The starting design is a nanobody against a 50S ribosomal protein L7ae family protein from Mesoaciditogaceae. Everything below, poses and binding changes alike, is a computational model's prediction; nothing was observed in an experiment. Both chains are numbered sequentially as shown, not by an antibody scheme.

Target: MEDRDASVHGRRVQRFMKEKDEKQILGMLGFAAKTGKIVLGQKALKSYITNFQSDKILIFASDRGESVDSLIKKCKSNNVPFVKLNCDKKTIGKAVGKAEVSAVGIIESTFVSGIKKIIYDDSTGGI
Starting design: QVQLQESGGGLVQAGGSLRLSCAASGNPISDYNIGWYRQAPGKEREFVAAILPSGTILYADSVKGRFTISRDNAKNTVYLQMNSLKPEDTAVYYCASFDGDYWGQGTQVTVSS

In silico complex, binder last:
């Protein structure tokens, strides 16, 4: 089923993700995780979406279960940007020092901004 | 696993410069995500700058325009050139990769006014 939520109500449209772009995002996740500047777990992520007052972004694995659909709906209703990666939850888990991670939020503005630039840049000419 | 050692810290007056080194042994440093972090007294450790294997570079907002990260593959070393230093840059500086939860002893930078 094709994802059609990327362009609703003035939200930025996620561009096609190259493998090198996903490696950069995973690297940024790792740097954030090194000082504990990530949010894991459904309860904490729901609060992050509604209550965290700084720049934010959620990152979802490709093989996420149905339980995270409520997080995507919450992102949409709260106008919180998110990205669905092509890599699986084991790959995201490795980047943040866990076995598997279906969804993760970031609380360090440097990495949020860096990831948004990768995701939301208009036509970057073959990057 | 790469082993990293920080050096180059010292005492410097505000407006001065220092260059920190993060020397790797064992494996090529270019294969790793290498980051600089710092911890001031009474504060949490914070991100400063990073260089990825691709050559992509990131800076914390507080150091943009003043600090430059670079990598010398022949010397297996990542550098942090710190210019226009301020007293608020005073901290222990650590370099790290993602390979574990280890933090070294770091290198002290003290910026006096």
């Amino acid at each position: 089923m094709e994802d059609r939520d990327a362009s609703v109500h003035g939200r930025r449209v996620q561009r096609f993700m190259k493998e090198k772009d996903e490696k950069q995002i995973l690297g940024m996740l790792g740097f954030a995780a090194k000082t504990g500047k990530i949010v894991l777990g459904q309860k904490a992520l729901k609060s992050y979406i509604t209550n965290f007052q700084s720049d934010k972004i959620l990152i979802f694995a490709s093989d996420r279960g149905e339980s995270v659909d409520s997080l995507i709906k919450k992102c949409k209703s709260n106008n919180v940007p998110f990205v669905k990666l092509n890599c699986d939850k084991k790959t995201i888990g490795k980047a943040v020092g866990k076995a598997e991670v279906s969804a993760v939020g970031i609380i360090e503005s440097t990495f949020v901004s860096g990831i948004k630039k990768i995701i939301y840049d208009d036509s970057t000419g073959g990057i | 696993q790469v082993q990293l050692q920080e050096s180059g810290g010292g005492l410097v007056q505000a407006g001065g410069s220092l260059r920190l080194s993060c020397a790797a042994s064992g494996n090529p440093i270019s294969d790793y995500n290498i980051g600089w972090y710092r911890q001031a007294p009474g504060k949490e450790r914070e991100f400063v700058a990073a260089i990825l294997p691709s050559g992509t570079i990131l800076y914390a907002d507080s150091v943009k325009g003043r600090f430059t990260i670079s990598r010398d593959n022949a010397k297996n070393t990542v550098y942090l050139q710190m210019n226009s230093l301020k007293p608020e840059d005073t901290a222990v500086y650590y370099c790290a990769s993602f390979d574990g939860d280890y933090w070294g002893q770091g290198t002290q930078v003290t910026v006096s006014s």

The starting design sat on a mostly helical patch of the target, centred on F31 and flanked by Q24, G27, M28, G30, K34, T35, K37, T110 and F111. From the binder's CDR1, N33 packed on target F31. From CDR2, A50 also met F31, L52 and T56 met Q24, and L58 lay against M28 and F111. In CDR3, A96 packed on target K34, F98 covered G27 and G30, and the backbone of G100 hydrogen-bonded K34. The framework joined in: Y37 packed on F31, K34 and T35 and hydrogen-bonded the backbone of F31, F47 packed on F31, T110 and F111, W103 packed on K34, and E44 formed a salt bridge with K37.

Each mutant carried three swaps made together on the best design so far. It took over that role only if its prediction was better; otherwise all three swaps were dropped.

## Mutant 1: N33T, G35H, D101S

The binder's N33 packed on target F31. G35, also in CDR1, only grazed F31, and D101 in CDR3 brushed K34. With all three swapped, the mutant far underperformed the starting design in silico and was dropped. The model could not settle on a way for it to bind, so there are no new contacts to read. Histidine is much larger than glycine, so crowding at position 35 may have contributed.

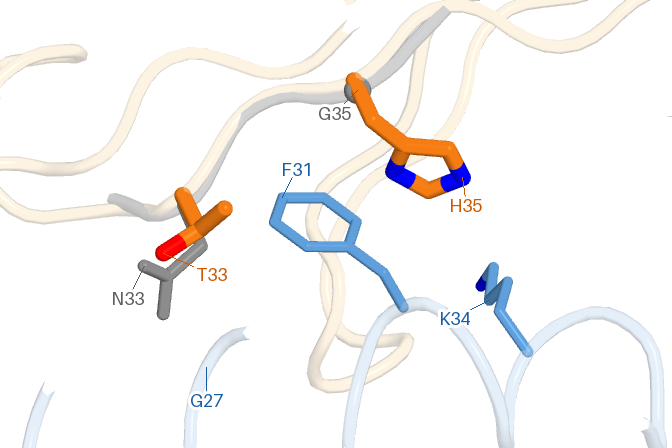
N33T and G35H laid onto the earlier design's pose, with old side chains in gray, new ones in orange and target residues G27, F31 and K34 in blue. The close-ups each come from a single predicted structure, whose polar contacts are dashed; the discussion ignores those that don't recur across predictions.

## Mutant 2: S54H, L58V, Y102K

In CDR2, S54 skimmed target Q24 while L58 packed on M28 and F111. Y102 in CDR3 touched K34 only lightly. Predicted affinity was about level with the best design so far, which stayed in place. H54 now packed on target K20, V58 kept F111 but lost M28, and K102 held nothing steadily. Valine is smaller than leucine, which probably explains the lost reach to M28.

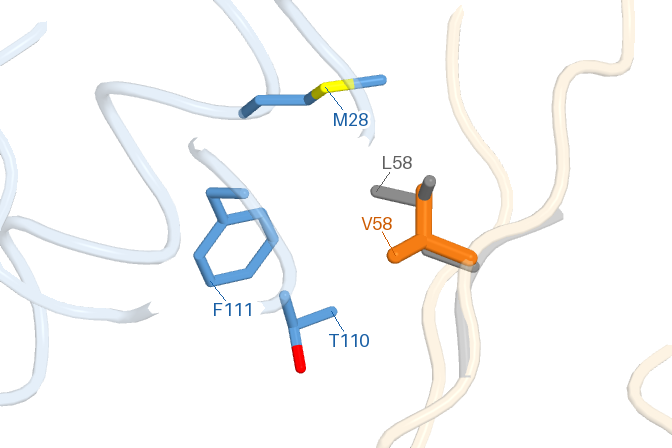
L58V beside target residues M28, T110 and F111.

## Mutant 3: N33L, L58Y, F98W

These swaps replaced three packing residues: N33 on target F31, L58 on M28 and F111, and F98 on G27 and G30. The mutant's predicted affinity was far lower, and the best design so far was kept. No dependable pose emerged. Tyrosine and tryptophan are bulkier than the residues they replaced, so a poor fit is plausible, though the trial cannot say which swap mattered.

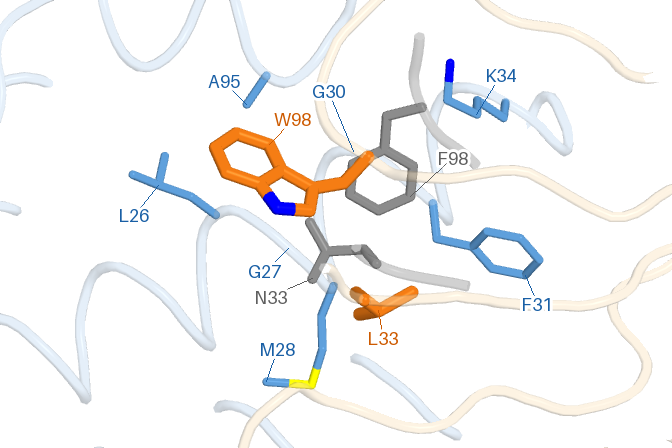
F98W and N33L near target residues L26, G27, M28, G30, F31, K34 and A95.

## Mutant 4: I34L, S54A, Y102F

All three old residues touched the target only lightly: I34 met F31, S54 met Q24 and Y102 met K34. Even so, the modelled interface deteriorated badly, and the swaps were dropped. L34 and F102 kept their light contacts, and A54 packed on target Q24. The contacts do not explain so large a drop.

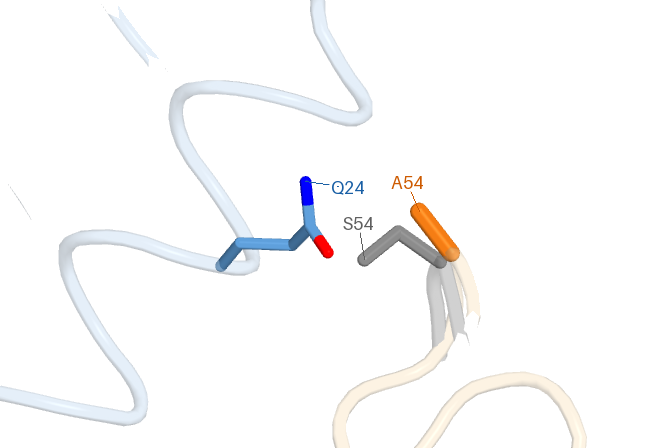
S54A beside target Q24, with the old binder laid onto the new pose.

## Mutant 5: D31L, T56L, D101P

D31 in CDR1 had no lasting contact with the target. T56 in CDR2 hydrogen-bonded target Q24, and D101 in CDR3 grazed K34. This mutant outperformed the best design so far in silico and replaced it, so L31, L56 and P101 were carried forward. L56 gave up the hydrogen bond and packed on Q24 instead; L31 still touched nothing, and P101 still only grazed K34. Leucine's larger nonpolar surface may have helped at 56, but the gain belongs to the three swaps together.

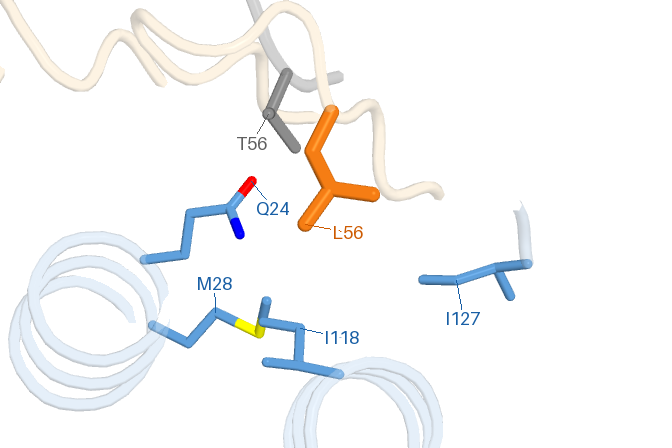
T56L near target residues Q24, M28, I118 and I127.

## Mutant 6: I34Y, A50I, Y102Q

I34 grazed target F31 and A50 packed on it, while the backbone of Y102 now hydrogen-bonded K34. The outcome was a far lower predicted affinity, and the best design so far stood. I50 added a contact with target F111, and L52 reached M28. Against that, Q102 lost the hydrogen bond, Y37 came off K34, S54 stopped packing on Q24, and E44 lost its salt bridge with K37. Losing that pairing of opposite charges may be part of the reason.

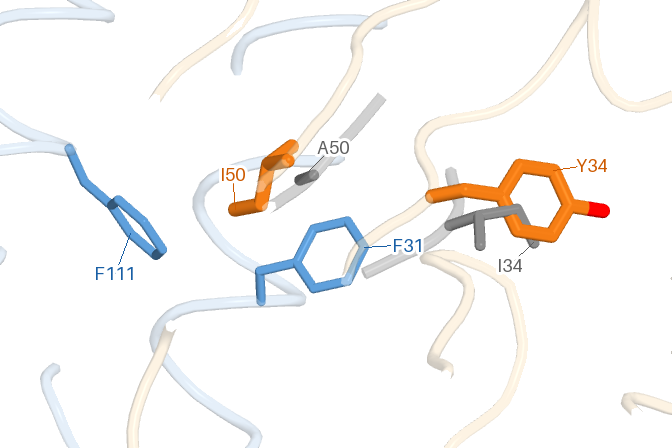
A50I and I34Y beside target residues F31 and F111.

## Mutant 7: L52A, F98V, Y102S

L52 packed on target Q24 and F31, F98 lay against G27, G30 and A95, and the backbone of Y102 hydrogen-bonded K34. In silico, the mutant performed about as well as the best design so far, which was retained. A52 and S102 had no steady contact, V98 packed on target G30 and F31, and S54 no longer packed on Q24. Alanine and serine are small, which fits the lost contacts, but not why the prediction held level.

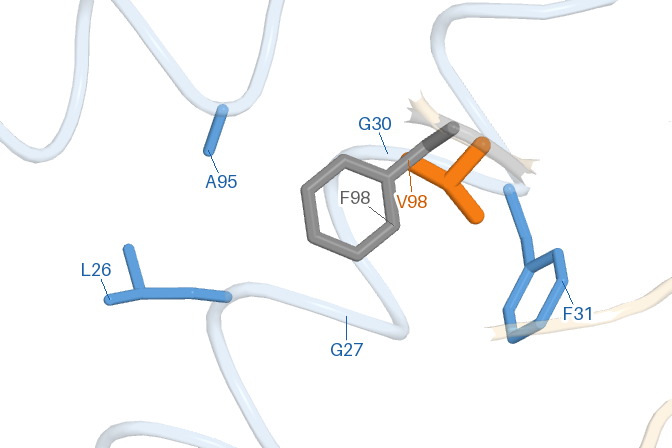
F98V near target residues L26, G27, G30, F31 and A95.

## Mutant 8: A50T, L56I, F98R

A50 packed on target F31, L56 on Q24, and F98 on G27, G30 and A95. The modelled interface deteriorated severely, so none of the swaps was kept. The binder had no reliable placement. A large, charged arginine seems ill suited to a nonpolar surface with lysine K34 nearby, although the other two swaps may have contributed.

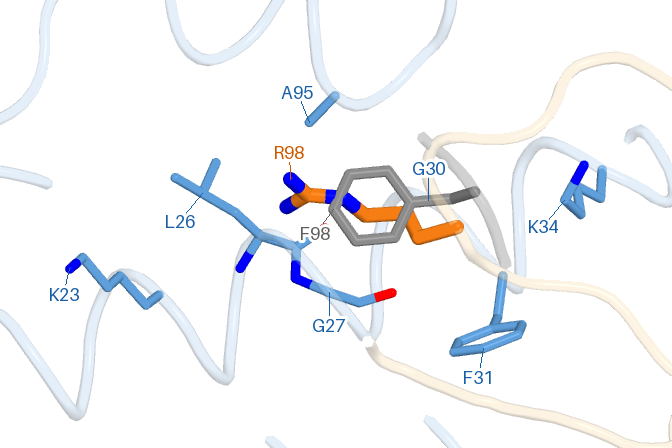
F98R near target residues K23, L26, G27, G30, F31, K34 and A95.

## Mutant 9: S54N, L58F, A96F

S54 both hydrogen-bonded and packed on target Q24, L58 packed on M28 and F111, and A96 skimmed K34. The mutant fell far short of the best design so far in predicted affinity and was dropped. Again the model found no trustworthy pose. Phenylalanine is larger than leucine and much larger than alanine, so crowding is a reasonable guess.

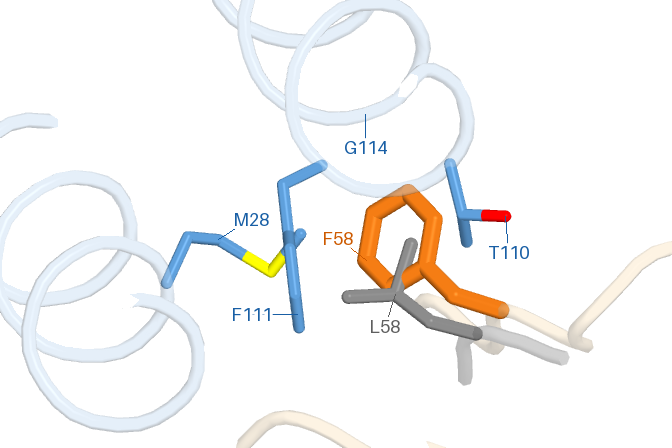
L58F near target residues M28, T110, F111 and G114.

## Mutant 10: N33M, L52F, G100S

N33 packed on target F31, and L52 on Q24 and F31. G100, in CDR3, held no steady contact at this stage. Predicted affinity was higher, and M33, F52 and S100 were carried forward. M33 packed on target K23 and F31, F52 covered Q24, M28 and F31, and the backbone of S100 hydrogen-bonded K34. F98 also gained L26 and F31, while S54 stopped packing on Q24. Phenylalanine's larger aromatic surface suits this nonpolar area, though the credit is shared.

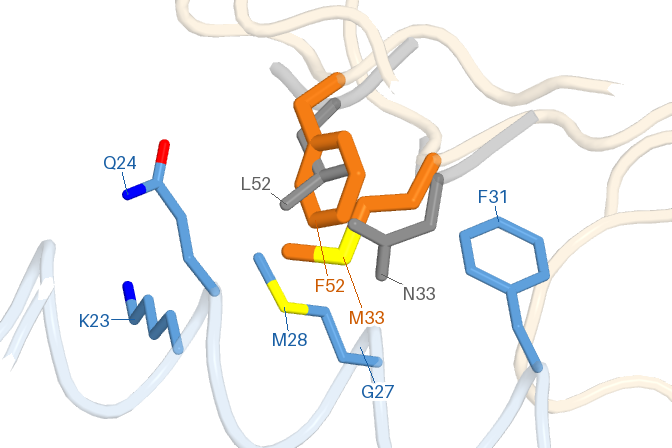
L52F and N33M near target residues K23, Q24, G27, M28 and F31.

## Mutant 11: M33N, I57K, F98S

M33 packed on target K23 and F31. I57 in CDR2 had no steady contact, and F98 spread over L26, G27, G30, F31 and A95. The modelled interface improved again, making this the best design so far, with N33 restored and K57 and S98 added. N33 kept F31, K57 touched nothing steadily, and S98 kept G27, G30 and F31. F52 gained target G27, the backbone of Y102 hydrogen-bonded K34, and F47 came off F31. The smaller serine may have left F52 more room.

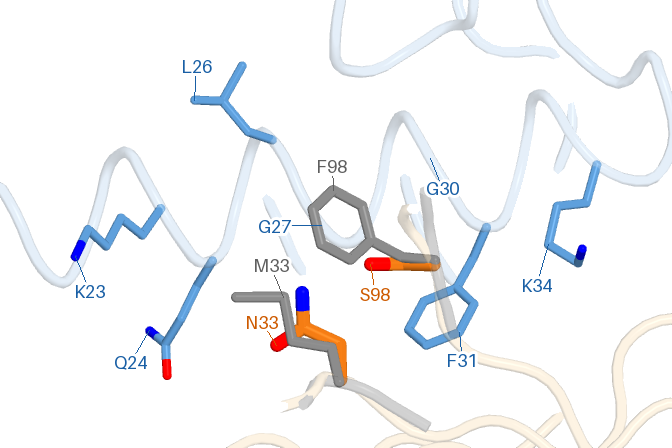
F98S and M33N near target residues K23, Q24, L26, G27, G30, F31 and K34.

## Mutant 12: G35L, S54D, S98I

G35 grazed target F31, S54 hydrogen-bonded Q24, and S98 packed on G27, G30 and F31. This combination far underperformed in silico, leaving the best design so far unchanged. No convincing pose remained. Leucine and isoleucine both add bulk where the binder had small residues, which may have disturbed the fit.

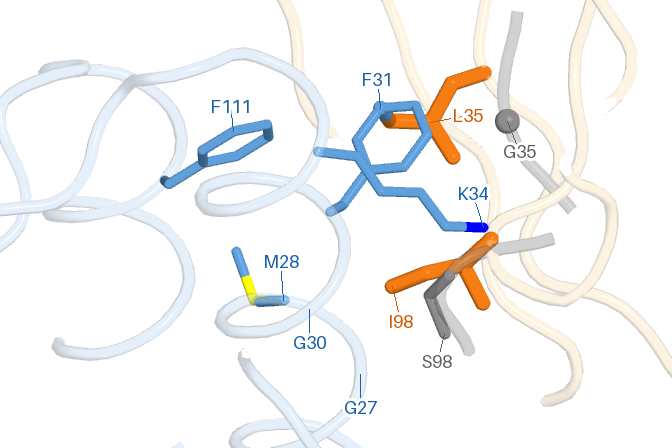
S98I and G35L near target residues G27, M28, G30, F31, K34 and F111.

## Mutant 13: I29V, P53S, P101S

I29 and P53 had no steady contact with the target, and P101 only brushed K34. Predicted affinity barely moved, and the swaps were not kept. The new residues behaved like the old ones, although Y102 lost its backbone hydrogen bond to target K34. Changing residues with so little contact would be expected to matter little.

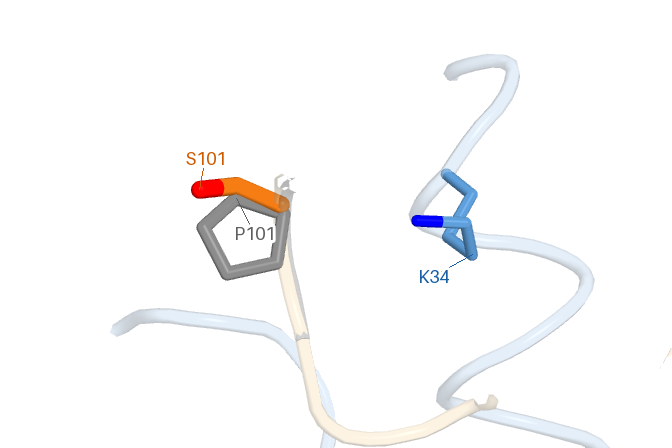
P101S beside target K34.

## Mutant 14: G35K, F52Y, S98T

G35 skimmed target F31, F52 packed on Q24, G27, M28 and F31, and S98 on G27, G30 and F31. The predicted affinity was far lower, so the best design so far remained. The model had no dependable pose to offer. Lysine brings both length and charge to a position held by glycine, a likely but unproven source of trouble.

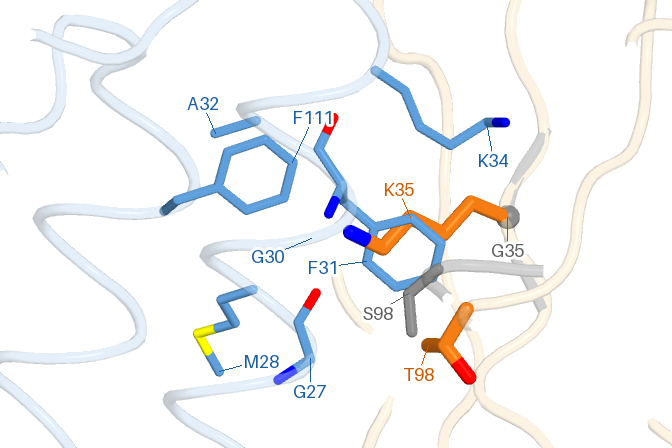
S98T and G35K laid onto the earlier design's pose, near target residues G27, M28, G30, F31, A32, K34 and F111.

## Mutant 15: A50I, L56K, S100D

A50 packed on target F31, L56 on Q24, and the backbone of S100 hydrogen-bonded K34. The mutant underperformed the best design so far in silico and was dropped. There were gains: I50 reached target F111, K56 reached G126, L58 met T110, W103 met T35, and D100 kept its hydrogen bond and added a salt bridge with K34. But Y37 lost its hydrogen bond to the backbone of F31 and its packing on K34, and F52 came off G27. The new charge pairing apparently did not make up for those losses.

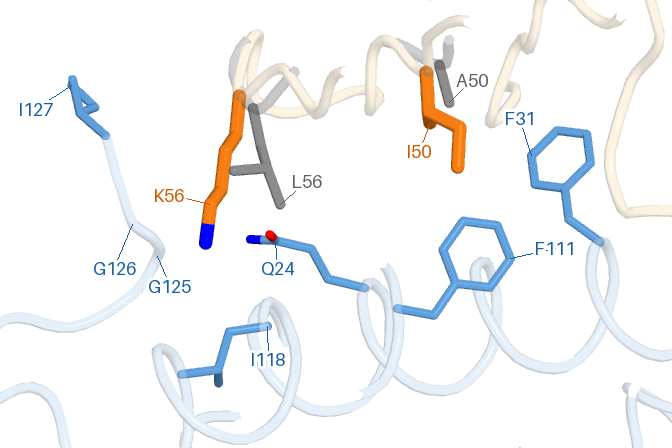
L56K and A50I near target residues Q24, F31, F111, I118, G125, G126 and I127.

## Mutant 16: K57I, D99E, P101D

K57 and D99 had no steady contact, and P101 grazed target K34. The modelled interface neither improved nor deteriorated appreciably, and the best design so far stayed. None of the new residues held the target steadily. S100 gained a further hydrogen bond to K34 as Y102 lost its own, which may have balanced out.

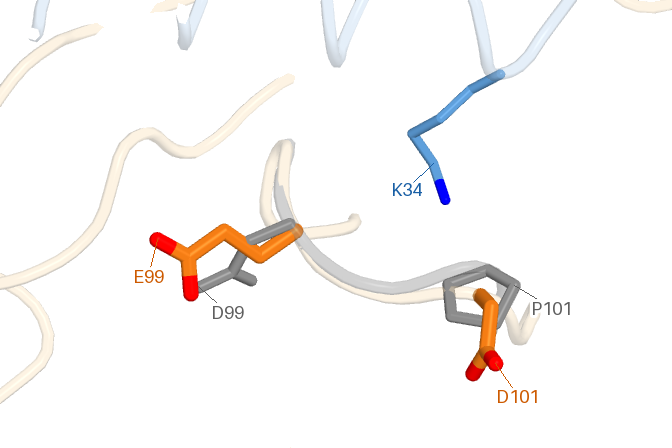
P101D and D99E beside target K34.

## Mutant 17: L31K, N33D, S54T

L31 touched nothing steadily, N33 packed on target F31, and S54 hydrogen-bonded Q24. The mutant came out level in predicted affinity and was not adopted. K31 remained free of the target, D33 still packed on F31, and T54 kept the hydrogen bond while also packing on Q24. Aspartate is close to asparagine in size, which fits the unchanged contact.

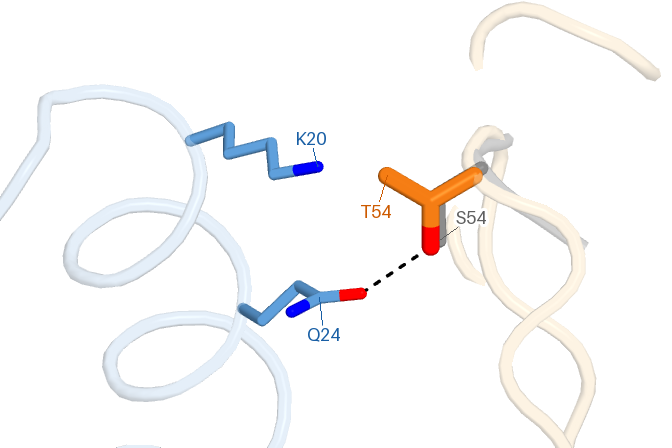
S54T beside target residues K20 and Q24.

## Mutant 18: P53T, D99E, P101D

P53 and D99 lacked steady contacts, and P101 only brushed target K34. In silico there was little to separate this mutant from the best design so far, which was kept. The swapped positions behaved as before. S100 again gained a hydrogen bond to K34 while Y102 lost one, a likely trade.

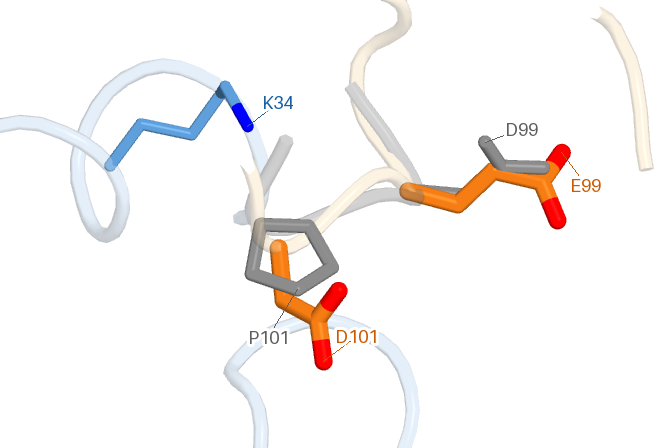
P101D and D99E beside target K34.

## Mutant 19: I29V, L31R, D99E

None of I29, L31 and D99 had a steady contact with the target. Predicted affinity was about the same, and the swaps were dropped. The new residues stayed clear of the target too; F47 regained F31, and Y102 lost its hydrogen bond to K34. With no direct contact at any swapped position, a small effect is unsurprising.

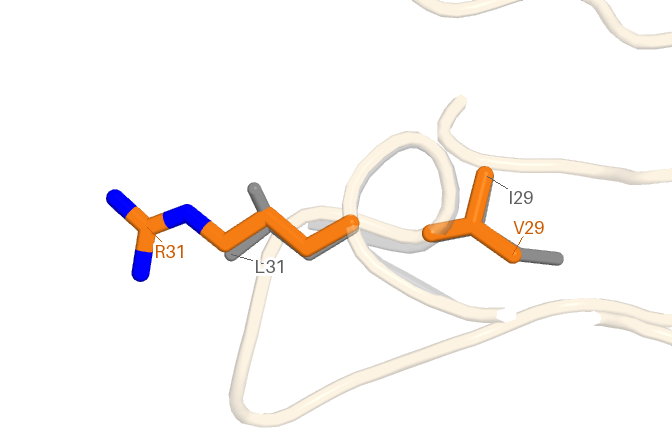
I29V and L31R, with no target residue close enough to be drawn.

## The final design

Mutant 11 remained the best overall. It differs from the starting design by D31L, L52F, T56L, I57K, F98S, G100S and D101P, and its predicted affinity is far higher.

Final design: QVQLQESGGGLVQAGGSLRLSCAASGNPISLYNIGWYRQAPGKEREFVAAIFPSGLKLYADSVKGRFTISRDNAKNTVYLQMNSLKPEDTAVYYCASSDSPYWGQGTQVTVSS

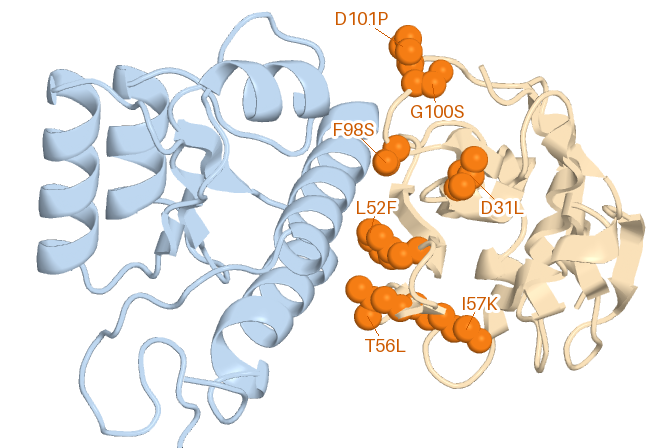
The whole final complex, with the target in pale blue, the binder in pale orange and the side chains that differ from the start as orange spheres.

## What this target wants from a binder

The predictions favor a close nonpolar fit around target F31, with polar contacts at its edges. Position 52 suits a broad aromatic such as phenylalanine, and 56 suits leucine against Q24. Leucine is the safest choice at 58: valine held level, while the larger aromatics appeared only in mutants that failed badly.

Small residues look best at 35, 50, 96 and 98. At 98, serine was in the best design and valine held level, but tryptophan, arginine, isoleucine and threonine all came in failing combinations. Threonine is not much larger than serine, so size may not be the whole story. Every replacement of G35 also failed, always in company.

At 33, asparagine works and aspartate was tolerated. At 54, serine or threonine keeps the hydrogen bond to Q24. Backbone hydrogen bonds to K34 from 100 and 102 are worth having, though the one from 102 was repeatedly lost without a clear penalty. Y37 and E44 were never varied, but mutants that disturbed their contacts fared worse, so they are best left alone.

Positions 29, 31, 53, 57, 99 and 101 look tolerant and offer room for other needs. The main things to avoid are bulk or charge at the small positions, and trusting one added contact to repay a disturbed fit. Because swaps came in threes, these remain leanings rather than rules.